The target, a DUF559 domain-containing protein from Alphaproteobacteria: MSLPEVKLWRVLRQRPEGLKFRRQHPCGPYVADFYCHEARLVIEVDGEAHNRGNSPQRDEQRDDWFSAKGLTVLRIPAVAILNELDAAVMGIMTTAKGQIGED

The starting design, an 82-residue minibinder: NEDLRILRRVVDIAVKSSEKEFIREVRKNEKFIKKLAELFKKSEDKKYRRGWLLLYNLFFNAKRSPKRARKQARLLRRALRQ

A model of the two together, with the target as the first chain:
Amino acid sequence: MSLPEVKLWRVLRQRPEGLKFRRQHPCGPYVADFYCHEARLVIEVDGEAHNRGNSPQRDEQRDDWFSAKGLTVLRIPAVAILNELDAAVMGIMTTAKGQIGED
Amino acid sequence: NEDLRILRRVVDIAVKSSEKEFIREVRKNEKFIKKLAELFKKSEDKKYRRGWLLLYNLFFNAKRSPKRARKQARLLRRALRQ
């Protein structure tokens, strides 16, 4: 895992607000950086390590696959995790709670 | 200040308008995508701070997937209305 992923995992592993997150979660032909089943939320760290060799078309195909399975993809800038971790976590928790509140 | 005016307009539309109108306004402000999300993220008002990542993702999806953009617009509007 990259440094942003290590930093984010240190918070998410604590089950903030009772929500369980998994790291490096297999989802069909893809591996999600983080995943919250209760919120049907896939978390993708957007930045330096994940941009190697990837094309916009392949990222869109991946996101389309997740969406077709009823999963919401949340892309998080790596720099926000490194520099403003509390804001990154707040953004994740806001999204997760919003997802759980939808029927 | 033009940035603050655009921010207030996007927030007003997010709260008061249809999802379609909100996504259209987001697209019109594409060159401000990172700036608008940064203004939310740095805001002392928790209402705006908690919505910053949804706004970031809304700009990312606005041209790529209307379905994903609508989902994020809906979630952002909920966060802003609290």
């Amino acid at each position: 895992m990259s440094l942003p992923e290590v930093k984010l995992w240190r918070v998410l592993r604590q089950r903030p607000e009772g929500l369980k997150f998994r790291r490096q979660h297999p989802c069909g032909p893809y591996v999600a950086d983080f995943y919250c089943h209760e919120a049907r939320l896939v978390i993708e760290v957007d930045g330096e390590a994940h941009n190697r060799g990837n094309s916009p078309q392949r990222d869109e195909q991946r996101d389309d696959w997740f969406s077709a399975k009823g999963l919401t993809v949340l892309r998080i800038p790596a720099v926000a995790i490194l520099n403003e971790l509390d804001a990154a976590v707040m953004g994740i928790m806001t999204t997760a709670k919003g997802q759980i509140g939808e029927d | 200040n033009e940035d603050l005016r655009i921010l207030r307009r996007v927030v007003d539309i997010a709260v008061k308008s249809s999802e379609k109108e909100f996504i259209r306004e987001v697209r019109k402000n594409e060159k401000f995508i990172k700036k608008l999300a940064e203004l939310f993220k740095k805001s002392e008002d928790k209402k705006y701070r908690r919505g910053w990542l949804l706004l970031y993702n809304l700009f990312f999806n606005a041209k790529r997937s209307p379905k994903r953009a609508r989902k994020q617009a809906r979630l952002l509007r909920r966060a802003l209305r609290q």

The site spans a target strand (T72 to P77) and the helix beside it (D86 to E102), with acidic residues around the edges. The binder's fourth helix lays W52, L53, Y56 and N57 across it, with support from its third and fifth helices. All structures and outcomes here come from computation, and no affinity has been measured. Mutations are always in the binder, and each candidate is built on, and compared with, the running best.

Once R50→H, F60→W and R64→F are in the sequence, predicted affinity is far lower. Originally, R50 rests on target M90 and T94, F60 lies against target R75, and R64 only grazes the surface. The candidate has no reliable placement, so we cannot tell which new ring is responsible.

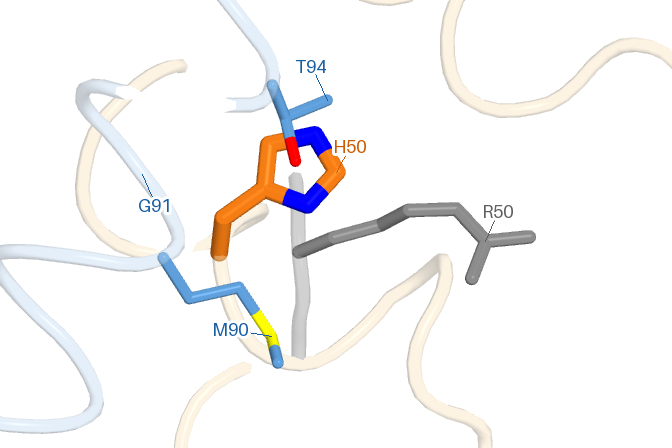
R50→H near target M90, G91 and T94, with the old side chain gray, the new one orange and target residues blue. Each close-up shows one of several predicted models, with close polar atoms joined by dashes; the description keeps to bonds found in a majority of the models.

Once Q72→E is made, the modelled interaction is essentially preserved. Both side chains merely brush target V73, which may be why the added charge matters little. Binder R49 slips off target M90, and the starting design stays.

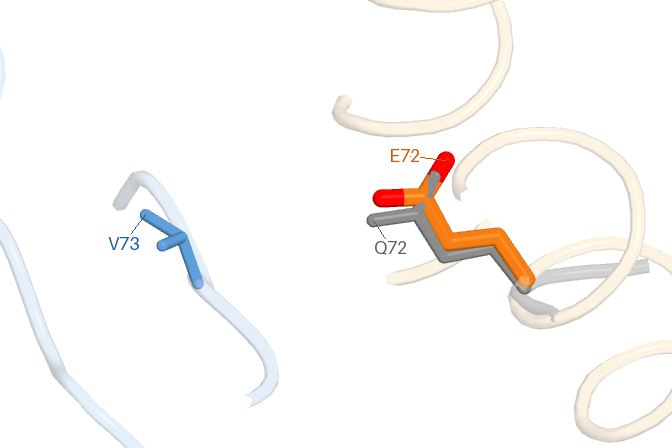
Q72→E beside target V73.

Following R50→I, the target is predicted to be bound less well. Isoleucine still touches target T94, but the backbone hydrogen bond to it disappears, and both this position and binder R49 lose target M90. A short, branched side chain probably cannot lie along the target helix as arginine does.

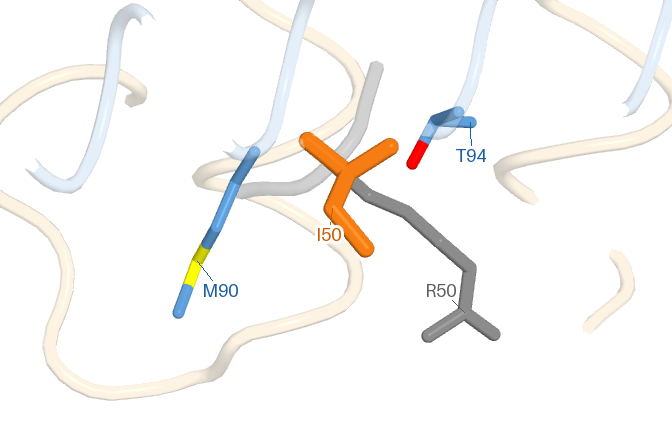
R50→I with target M90 and T94.

With E30→P, K46→P and F60→R in the sequence, computed affinity is higher. Neither proline site has a steady target contact, before or after. Position 60 trades packing on target R75 for a salt bridge with target D46, though it now sits near R75's like charge. The bridge is a plausible source of the gain, but the prolines could contribute by shaping the binder. This candidate becomes the running best.

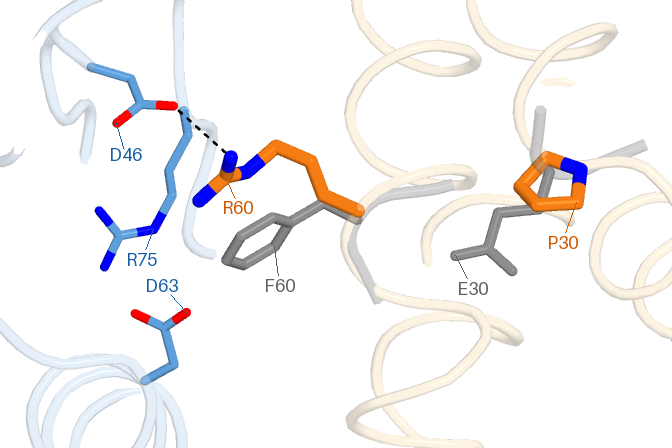
F60→R and E30→P, with target D46, D63 and R75.

Once L53→M, R60→P and R68→M are made, the predicted interaction is severely undermined. M53 keeps leucine's contacts with target L74, I76 and G91 and adds A88 and I92. However, P60 loses the bridge to target D46, and M68 swaps bridges to target E60 and D64 for packing. Lost charge pairs, or a proline straining the helix, may outweigh the extra contact.

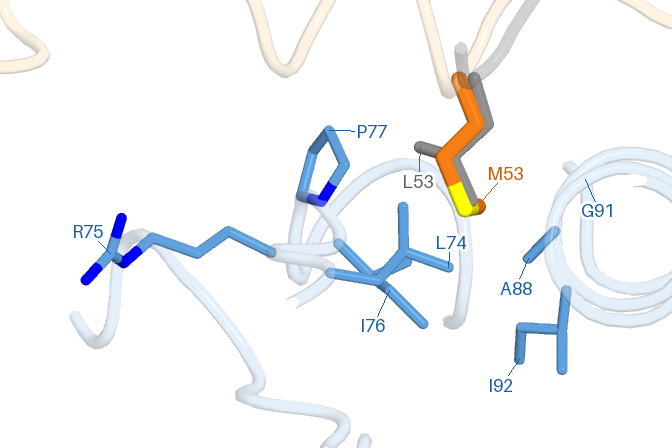
L53→M among target L74, I76, A88, G91 and I92.

Following L53→M, Y56→Q and R64→E, the target is expected to be bound far worse, and no trustworthy pose emerges. The mutations alter the central leucine, remove a tyrosine that packs on target P77 and hydrogen-bonds to target D46, and put an acid near target E60. Any of these could hurt.

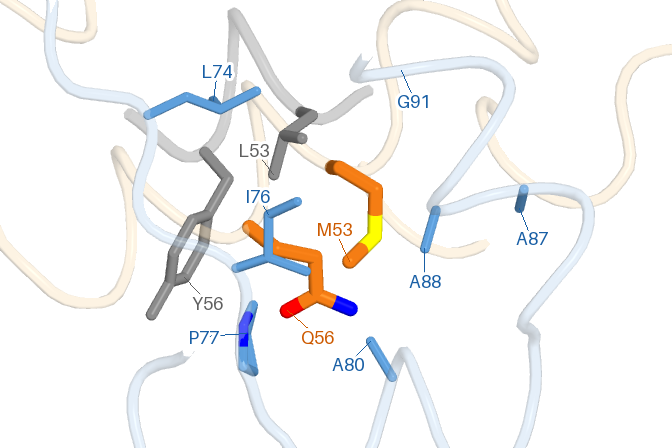
L53→M and Y56→Q near target L74, I76, P77 and A87.

Once K41→Q, L54→M and R64→L are in the sequence, predicted affinity falls sharply. In the running best, K41 touches target A87 and forms a salt bridge with target E84, which neutral glutamine cannot do. L54 sits on target T95, while R64 hardly reaches target E60. The new arrangement is too uncertain to separate the effects.

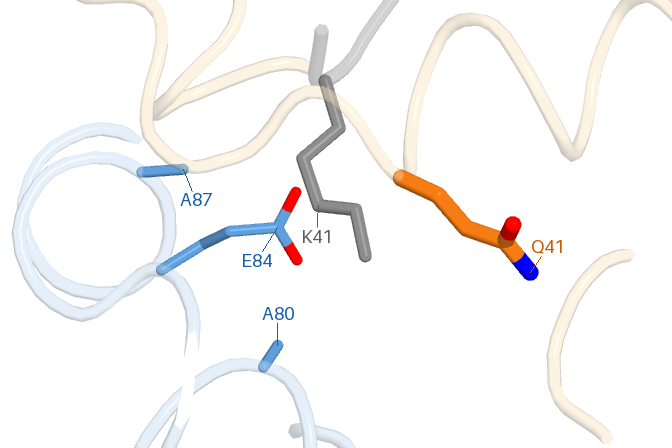
K41→Q near target A80, E84 and A87, with the candidate laid onto the earlier design's pose.

When K41→F, R50→F and L75→S are made, the modelled interaction is greatly weakened, again without a dependable pose. Phenylalanine cannot pair with target E84 and may fit poorly against target M90 and T94. Serine is probably too small to cover target G98 and Q99 as leucine does.

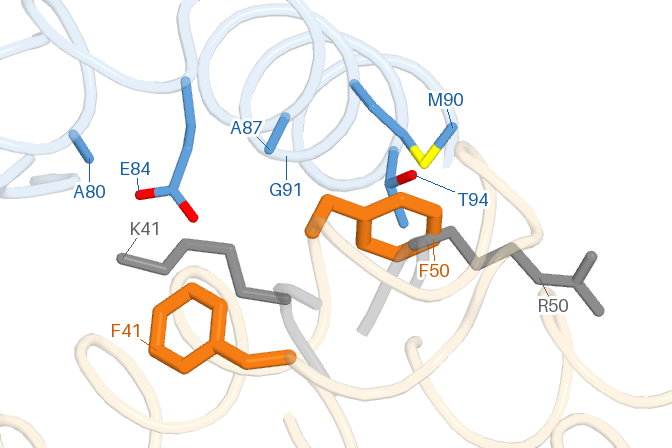
R50→F and K41→F near target E84, A87, M90 and T94, overlaid on the earlier design's pose.

Following F59→K, the target is predicted to be bound better. Neither residue makes steady contact with the target, so the contacts offer no explanation. Because it is the only mutation, K59 does earn the credit, and it joins the running best.

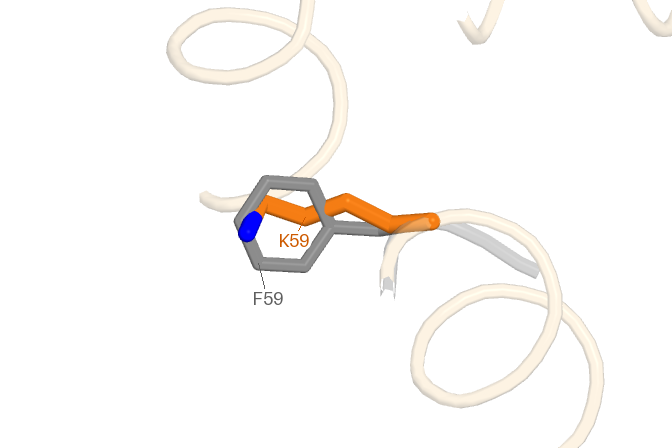
F59→K, with no target residue close enough to draw.

With R50→Q, Y56→R and R64→H in the sequence, expected affinity is about the same. Unlike isoleucine, Q50 keeps the packing on target M90 and T94 and the backbone hydrogen bond, suggesting that a flexible, unbranched stem matters more here than charge. R56 stays on target P77 but loses the hydrogen bond to target D46, and H64 packs on target E60 where arginine now forms a salt bridge. The running best stands.

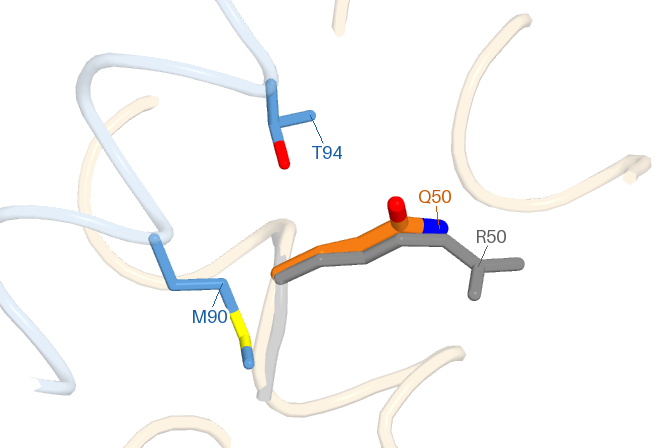
R50→Q with target M90 and T94.

Once R8→E is made, the computed interaction is preserved much as it was. This first-helix position has no steady target contact with either charge, and the mutation is not kept.

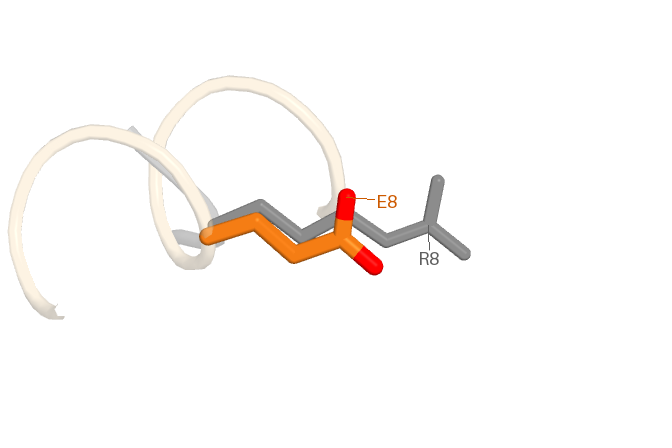
R8→E, with no target residue near enough to show.

Following L7→K, the target is predicted to be bound about as well as by the running best. Neither leucine nor lysine engages the target from here, and L7 stays.

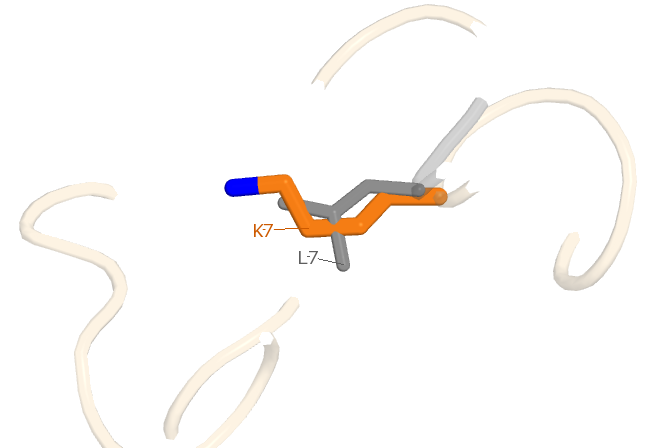
L7→K, with no target residue in drawing range.

Once L58→V is in the sequence, predicted affinity is roughly unchanged. Position 58 belongs to the main binding helix but has no lasting target contact in either form. Binder L75 picks up packing on target E102 without evident benefit, so L58 remains.

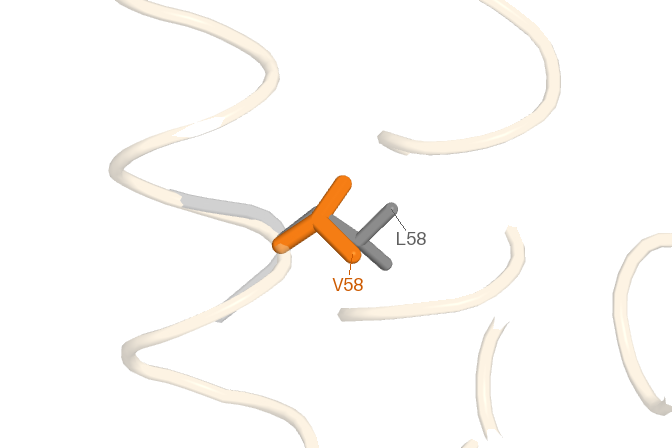
L58→V, too far from the target for any of its residues to appear.

Once D12→K, W52→F and L54→A are made, the modelled interaction is badly undermined. Position 12 stays clear of the target. F52 still packs on target P77, A80 and A87, but lacks the ring NH that tryptophan donates to A87's backbone. A54 no longer reaches target T95, and binder R50 loses its backbone hydrogen bond. Shrinking both interface residues probably loosens the helix's fit, though their shares are unknown.

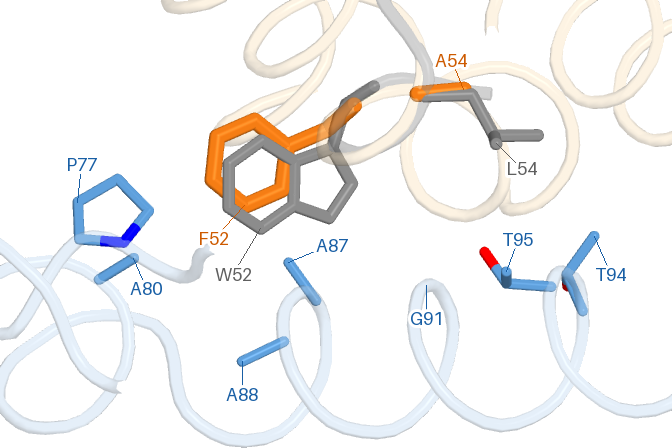
W52→F and L54→A with target P77, A80, A87 and T95.

Following R49→A, R64→A and R74→Y, the target is expected to be bound far worse. The arginines' salt bridges to target D86, E60 and E102, respectively, all vanish, although A49 still touches target M90. Binder R50 and L54 also lose contacts. Since the earlier candidate with H64 holds up without the E60 bridge, the other losses, or their sum, seem likelier causes.

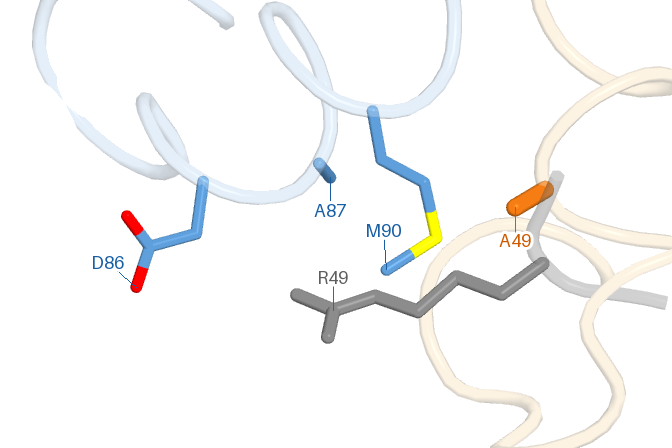
R49→A with target D86, A87 and M90.

With N1→S in the sequence, computed affinity is about level. This terminal residue does not engage the target in either form. A salt bridge appears between binder R60 and target D63, but the mutation is not carried forward.

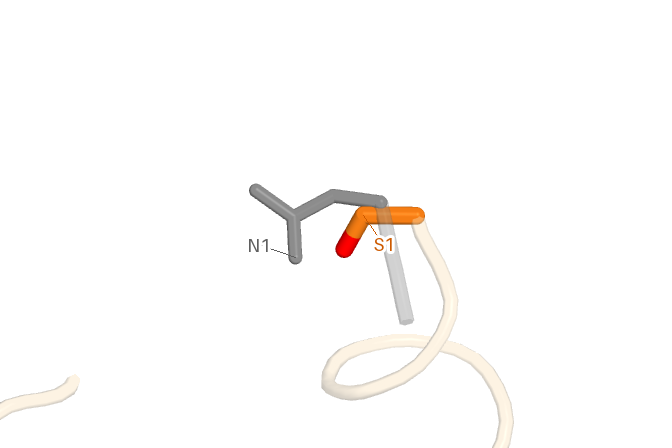
N1→S, with no target residue close enough to draw.

Once D12→E, K20→E and L36→A are made, the predicted interaction is strengthened. None of these positions steadily touches the target, before or after, so the contacts leave the gain unexplained. An effect on the binder's own helices is possible. All three enter the running best.

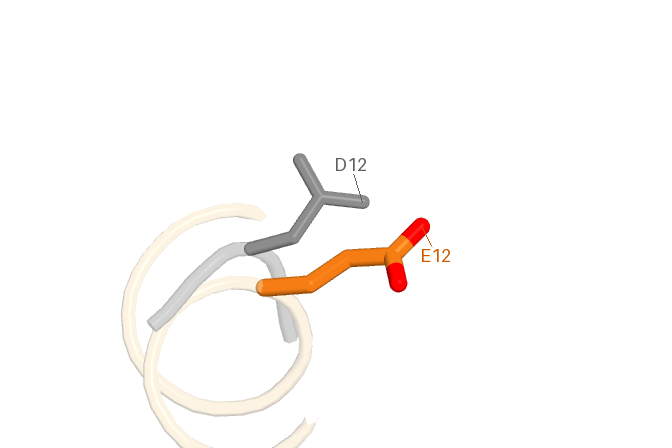
D12→E, with no target residue near enough to show.

Following L54→Y, K67→R and K71→N, the target is predicted to be bound worse. Y54 adds hydrogen bonds to target T95 and packing on target L74, while position 67 still only skims the surface. N71 loses lysine's hydrogen bond to target Q99 and salt bridge with target E102, and binder R50, N57 and L75 each give up some contact. The shorter residue at 71, or crowding by tyrosine, may cost more than the new bonds return.

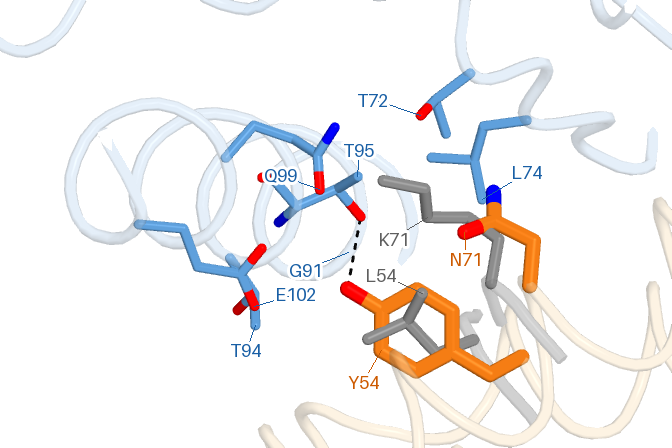
L54→Y and K71→N with target L74, T95, Q99 and E102.

The best design overall carries D12→E, K20→E, E30→P, L36→A, K46→P, F59→K and F60→R: NEDLRILRRVVEIAVKSSEEEFIREVRKNPKFIKKAAELFKKSEDPKYRRGWLLLYNLKRNAKRSPKRARKQARLLRRALRQ

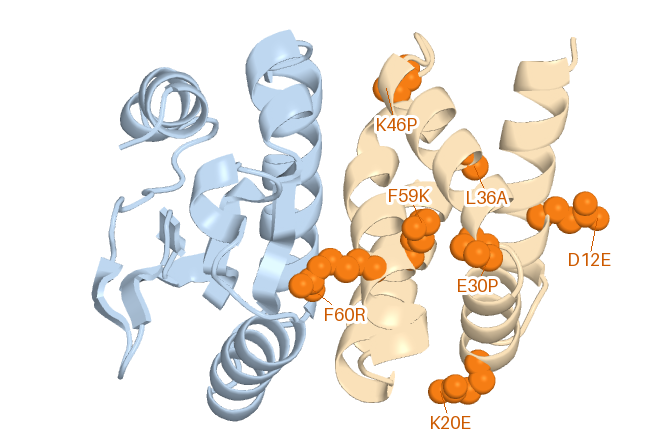
The final complex, with the target pale blue, the binder pale orange and side chains that differ from the start as orange spheres.

This design has a confidently modelled interface and is predicted to bind far better than the start. Of its mutated residues, only R60 steadily touches the target, now pairing with target D63 and packing on target R75.

The predictions favor keeping the center of the fourth helix intact: W52 over target P77 and A87, with its hydrogen bond, L53 on target L74, I76 and G91, L54 on target T95, and N57 bonded to the backbone of target R75. Position 50 appears to need a long, flexible side chain, arginine or glutamine, along target M90 and T94. Position 56 covers target P77 with tyrosine or, in one combination, arginine, and L75 covers target G98 and Q99.

Around that center, the predictions favor long, basic side chains facing the target's acids: K41 at E84, R49 near D86, R60 near D46 and D63, R68 at E60 and D64, and K71, R74 and R78 at E102. They argue against isoleucine at 50, stripping these charges, shrinking the central residues, or accepting extra packing at the price of existing polar contacts. Apart from R50→I, those warnings come from combined mutations, so they are less certain for any one position. Positions away from the interface deserve attention too, since most of the retained mutations lie there.